Designing a small helical binder for a SleB domain protein

The target was a cell wall hydrolase SleB domain-containing protein, possibly just one domain of it. The binding site consisted mostly of loops, with a small contribution from a strand.

Target sequence: MTEAILCLAIAIYNESKGEPTKGQYAVAEVIHNRSNHNDYPDSYCGVVKQRGQFSWYKGSQSLKPPKHENKAWDESLKVAKNFSTKKTNYTKGSLYFNHQRLGVRFGKTLKCKIGNHVFF

The starting binder, 65 residues long: SRAEELKRAFRTALPEEASLDEVASLYEMLRELGLNPRRYRNPSSEARYLVDQAEKEYDEYKRSQ

Backbone model:
């Protein structure tokens, strides 16, 4: 398992465990889209480690898989591997997402709602 | 009240449970109510960082209007 896939899977797990599969792909898309954008680091791990972007990231220990059998983790890892093989674009190139309670940030345009998240 | 809920969310969510996008949304909501979000920020250096970024982006947006 590559470091890039691990970083992606950890982010999917922390941001979208319990969300529909489409919503898990949507999180992967945002990380991918950022990695290809000039204003962000150019790798999945760089994007995931970016200060302030992912509150669960506290350092390298935050990037360790769950030690015990974990169905949500298995789903997140499967999504990360599949996305790495064939990219989706449900989010229409979104660079951001929030829980629907917080909504779309000022100056941004809603691109889709999937599960409990809005992507923009 | 809505204002009191937002003040509490802004203080208690930072810095352990909120990303910049979440902080920015809360910042914007407080500013829409005419409140100064910095009065409700918890004092941590990470909370300060996130609020500084949210304020910068909000100010840039308002200047473009």
């Amino acid at each position: 398992m590559t470091e890039a896939i691990l970083c992606l899977a950890i982010a999917i797990y922390n941001e979208s465990k319990g969300e529909p599969t489409k919503g898990q792909y949507a999180v992967a898309e945002v990380i991918h889209n950022r990695s290809n954008h000039n204003d962000y680091p150019d790798s999945y791990c760089g994007v995931v480690k970016q200060r302030g972007q992912f509150s669960w990231y506290k350092g390298s220990q935050s990037l360790k898989p769950p030690k015990h059998e974990n169905k949500a983790w298995d789903e997140s890892l499967k999504v990360a591997k599949n996305f790495s093989t064939k990219k989706t674009n449900y989010t229409k190139g979104s660079l951001y997402f929030n829980h629907q309670r917080l909504g779309v940030r000022f100056g941004k345009t809603l691109k889709c709602k999937i599960g409990n998240h809005v992507f923009f | 009240s809505r204002a009191e809920e937002l003040k509490r969310a802004f203080r208690t969510a930072l810095p352990e449970e909120a990303s910049l996008d979440e902080v920015a949304s809360l910042y914007e909501m407080l500013r829409e109510l005419g409140l100064n979000p910095r009065r409700y920020r918890n004092p941590s250096s990470e909370a300060r960082y996130l609020v500084d970024q949210a304020e910068k982006e909000y100010d840039e947006y308002k200047r473009s209007q």

One side of the site included the target's R51, G52 and K58; the other included its strand residue N98 and a loop bearing L102, R105, F106 and G107. All structures and binding effects here were computed, and would need experiments to confirm them. Each trial altered the current lead, initially the starting binder.

Trial 1 swapped L26→I in the binder's second helix, and predicted affinity was about the same as the current lead's. Leucine had rested against the target's L102, whereas isoleucine only grazed it, and a few contacts elsewhere disappeared. Close packing here seemed dispensable, and the swap was not kept.

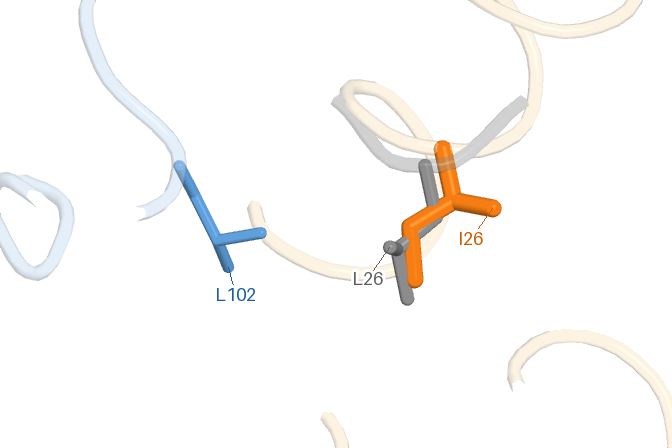
L26→I beside the target's L102, with the old side chain gray, the new one orange and target residues blue. These views use one predicted model apiece and draw its polar contacts as dashes; a bond that most other predictions lack is treated as absent in the text.

In trial 2, K7→R in the first helix greatly weakened predicted binding. The lysine had no stable contact with the target, and the variant could not be placed reliably. The contacts did not explain so large an effect from a swap that preserved charge.

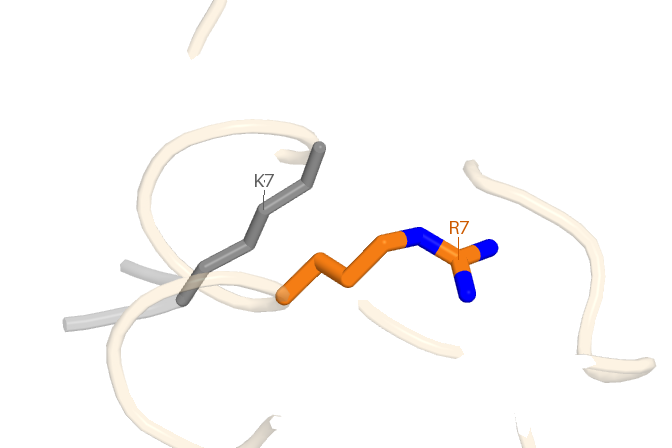
K7→R laid onto the earlier pose, with no target residue near enough to draw.

With L26→F in trial 3, the target was predicted to be engaged far worse than by the current lead. No dependable binding arrangement emerged. Since leucine and isoleucine were both tolerated beside the target's L102, the aromatic ring may have been too bulky.

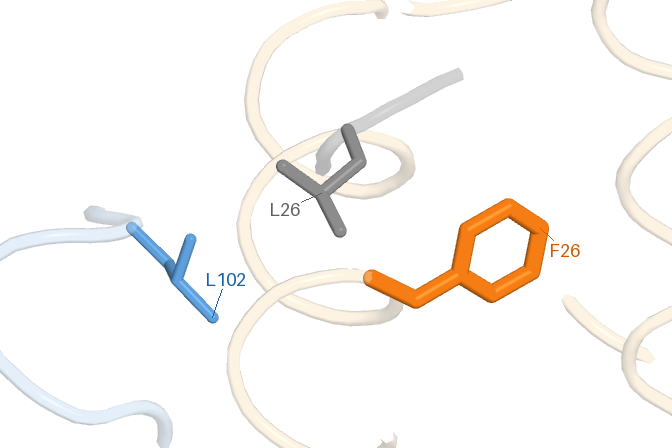
L26→F laid onto the earlier pose, near the target's L102.

In trial 4, the binder carrying Y49→H in the third helix lost predicted affinity. Tyrosine had lain against the target's R51, while the histidine variant's position was uncertain. A large aromatic face can cushion an arginine, and the smaller, more polar ring perhaps did so less well.

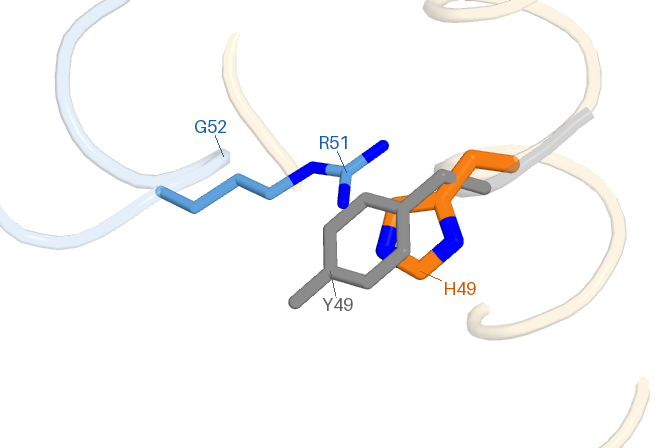
Y49→H near the target's R51 and G52.

Trial 5's swap, A24→N in the second helix, sharply weakened modelled binding. Alanine had nestled against the target's R105, and with asparagine no trustworthy complex was found. The space plausibly suited nothing much larger than a methyl group.

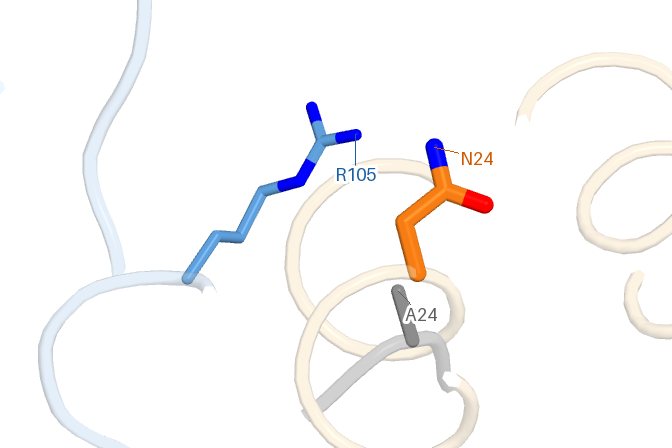
A24→N beside the target's R105.

With E28→Y on the same helix in trial 6, predicted engagement was much poorer. Glutamate had both touched the target's F106 and hydrogen bonded to its backbone. The variant's placement was unreliable, but a rigid ring would probably struggle to reproduce that bond.

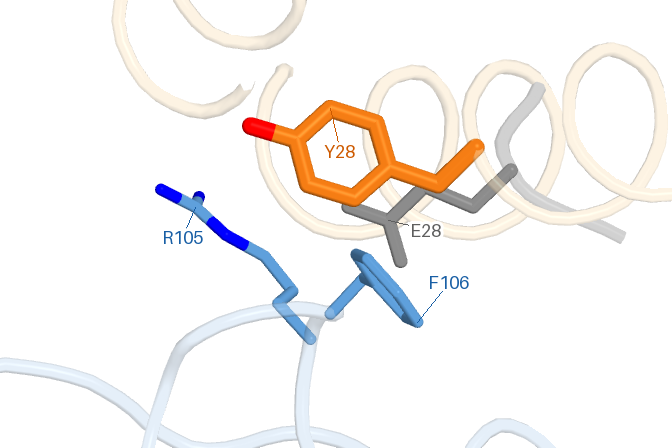
E28→Y near the target's R105 and F106.

In trial 7, the binder carrying P15→E/S25→N showed lower predicted affinity and no well-defined pose. P15, in the first helix, had only brushed the target's K58, whereas S25, in the second, had hydrogen bonded to the target's N98 and touched L102. Serine had more to lose, but this trial could not separate the swaps.

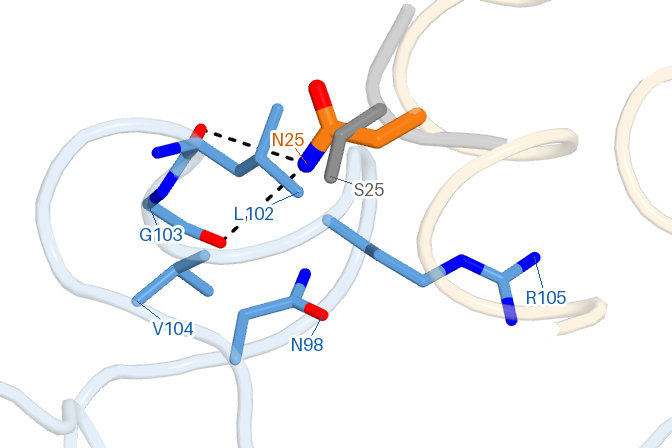
S25→N near the target's N98, L102 and R105.

Trial 8 made E46→D in the third helix, which weakened predicted binding. Both acids formed a salt bridge with the target's R51, although the binder's S25 lost contact with the target's L102. Glutamate's extra carbon may have let it reach the arginine more comfortably.

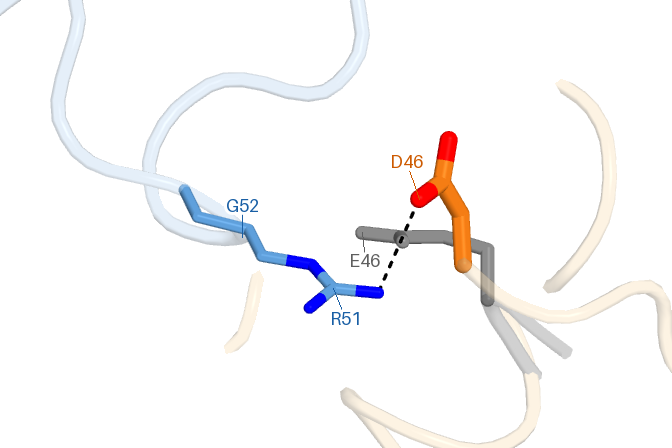
E46→D near the target's R51 and G52.

With D21→N in the second helix in trial 9, the target was predicted to be engaged better. Aspartate had formed salt bridges with the target's R34 and R105, touched Y96 and R105, and hydrogen bonded to N98 through backbone. Asparagine gave up the salt bridges and Y96, but stayed against R105 and hydrogen bonded to N98, R105 and the backbone of F97. Burying a charge means stripping away its water, a cost the salt bridges may not have repaid. This variant became the current lead.

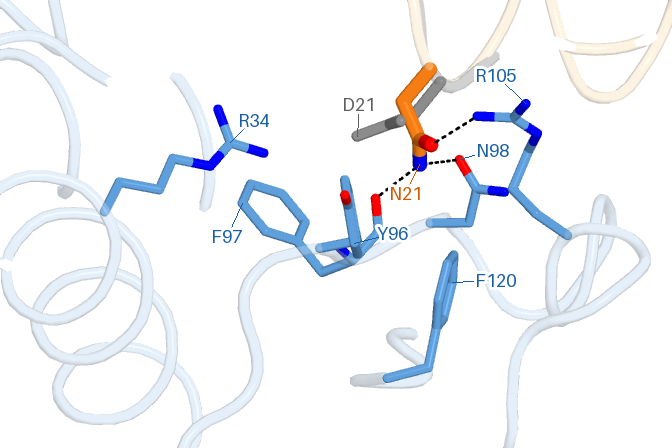
D21→N among the target's R34, Y96, F97, N98 and R105.

In trial 10, the binder carrying E46→M had less predicted affinity than the new lead. The salt bridge to the target's R51 gave way to glancing contact with R51 and G52. Taken with the aspartate result, this suggested that the position needed both charge and reach.

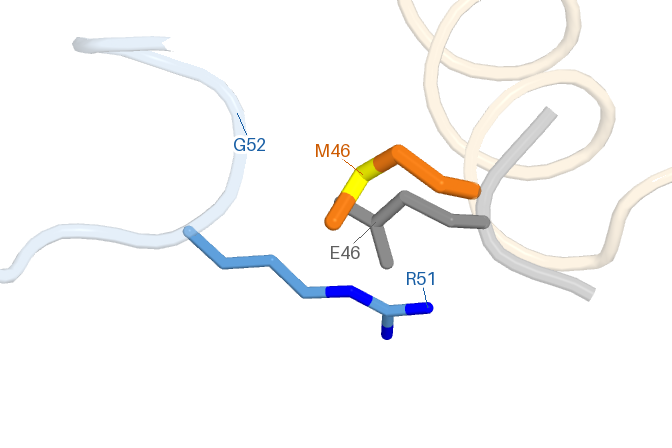
E46→M near the target's R51 and G52.

In trial 11, L20→V in the second helix weakened computed binding. Both residues made a backbone-to-backbone hydrogen bond with the target's G52, and valine added packing against it. The contacts did not account for the loss, though valine's branching close to the backbone generally suits helices less well.

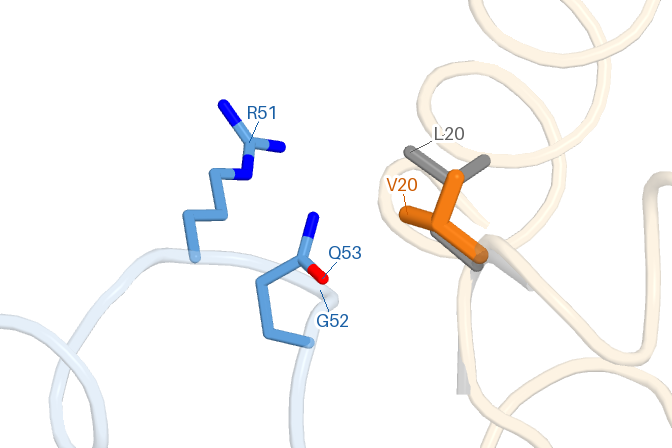
L20→V beside the target's R51, G52 and Q53.

With E28→Q in trial 12, modelled engagement was worse. In the current lead, E28 also formed a salt bridge with the target's R105. Glutamine preserved the packing on R105 and F106 and the hydrogen bond to the F106 backbone, but lost that bridge. Because the two side chains are nearly the same shape, charge was the likely difference.

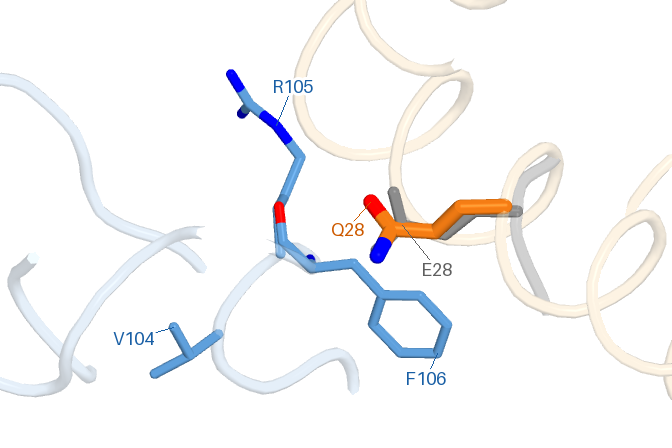
E28→Q beside the target's V104, R105 and F106.

In trial 13, the binder carrying A24→F showed a drop in predicted affinity. The ring reached the target's F106 as well as R105, and new hydrogen bonds to N98 appeared. However, the binder's N21 and E28 stopped packing against R105, and E28 lost its salt bridge. As with asparagine, extra bulk here seemed to cause crowding.

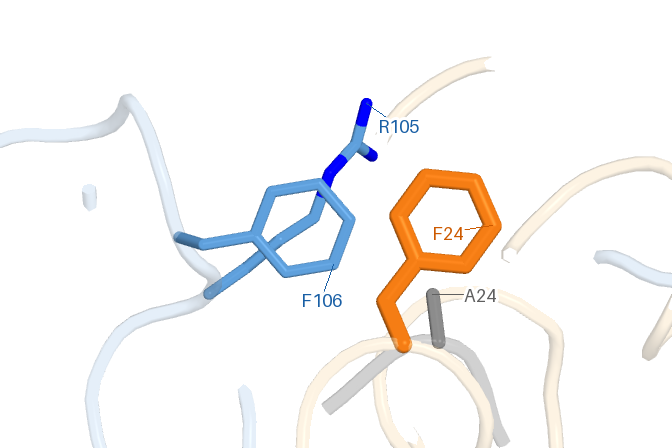
A24→F against the target's R105 and F106.

Trial 14's swap, E28→R, severely weakened predicted binding and left no credible placement. It put a positive charge where glutamate had paired with the target's R105, so repulsion was a reasonable inference. All three replacements at this position had removed the acid, and all had fared worse.

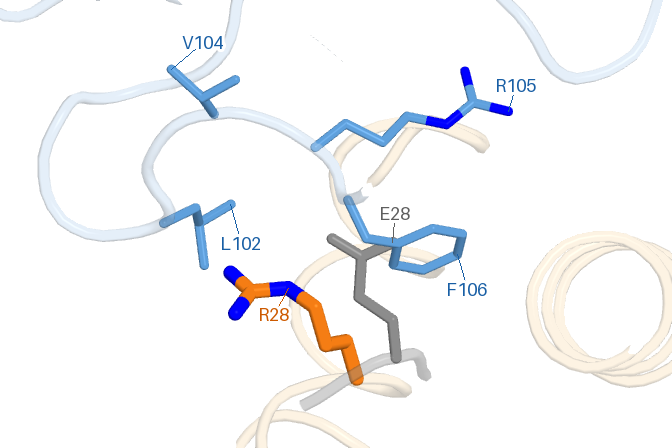
E28→R near the target's L102, V104, R105 and F106.

With P15→E alone in trial 15, the target was predicted to be engaged better. Neither residue made a persistent target contact, so any explanation was indirect, perhaps a more relaxed first helix or general attraction to this positively charged site. The result pointed toward S25→N as the problem in trial 7, although the lead had since changed. This variant became the current lead.

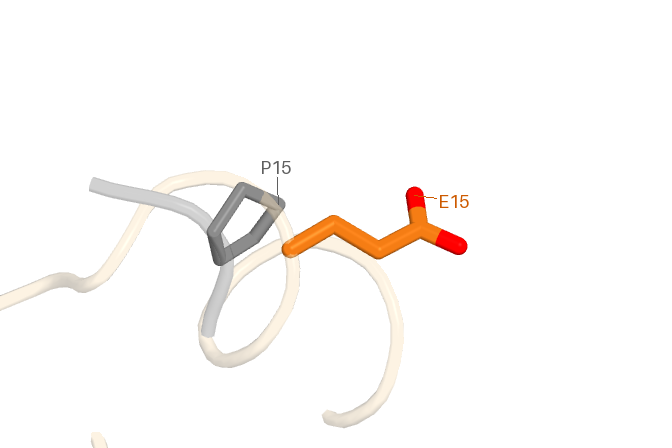
P15→E, with no target residue close enough to show.

In trial 16, the binder carrying E17→D/M29→W lost predicted affinity. Residue 17, in a loop, kept its salt bridge with the target's K58. In the second helix, methionine had skimmed the target's L102, whereas tryptophan leaned on F106. Either the shorter acid or the larger ring could have been responsible.

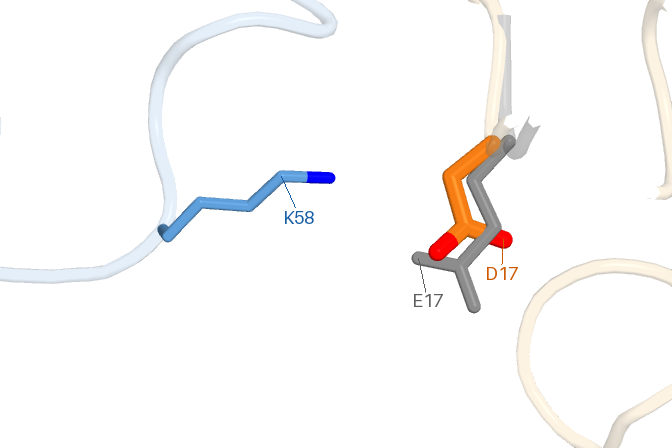
E17→D beside the target's K58.

In trial 17, N21→G/S45→P strengthened predicted binding. Asparagine had hydrogen bonded to the target's R105, while glycine made only slight contact with N98 and R105, and the binder's A24 no longer packed against R105. In the third helix, serine and proline both just brushed the target's R51. The contacts offered no clear explanation, and neither swap could be credited alone. Both were carried forward.

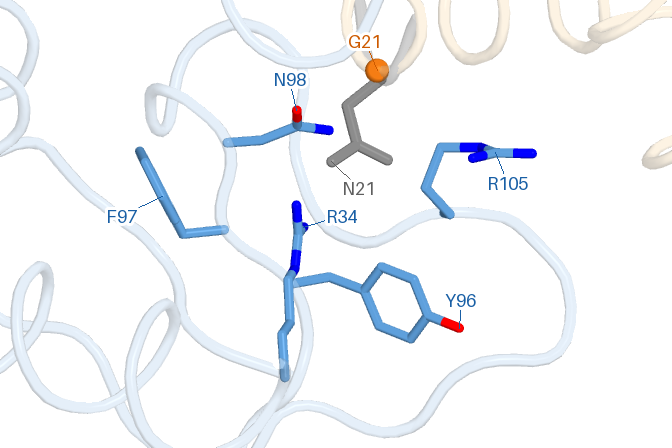
N21→G near the target's R34, Y96, F97, N98 and R105.

This was the best design overall, differing from the start by P15→E/D21→G/S45→P. It had a confidently modelled interface and was predicted to bind far better than the starting binder.

Final sequence: SRAEELKRAFRTALEEEASLGEVASLYEMLRELGLNPRRYRNPSPEARYLVDQAEKEYDEYKRSQ

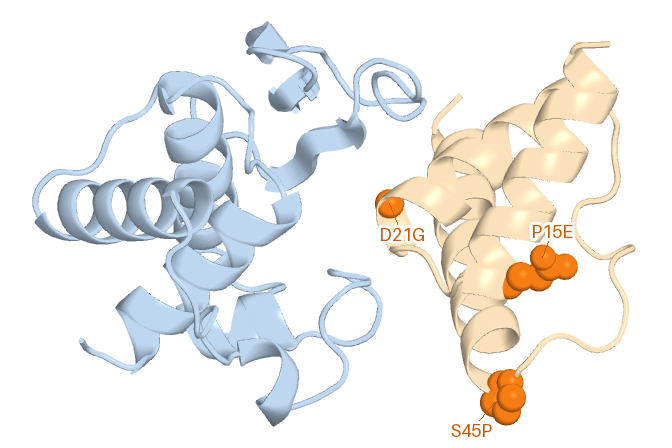
The final complex, with the target pale blue, the binder pale orange and side chains that differ from the start as orange spheres.

The predictions favored a binder that met this target's positive charges with well-placed glutamates. The binder's E28 paired with the target's R105 and bonded to the F106 backbone, while E46 paired with R51, supported by the aromatic Y49. The binder's E17 and E57 added salt bridges to K58 and R105, though neither was tested alone. Elsewhere, the binder's L20 bonded to the target's G52 backbone, the small polar S25 bonded to N98, E22, L26 and M29 gathered around L102, and E32 and Y61 covered F106.

The predictions also favored alanine at binder position 24, leucine or isoleucine at 26, and an uncharged residue at 21, with glutamate at 15 and, less certainly, proline at 45. They argued against removing the acid at 28, shortening or neutralizing it at 46, and adding bulk at 24 or 26, as well as against valine at 20, histidine at 49 and arginine at 7.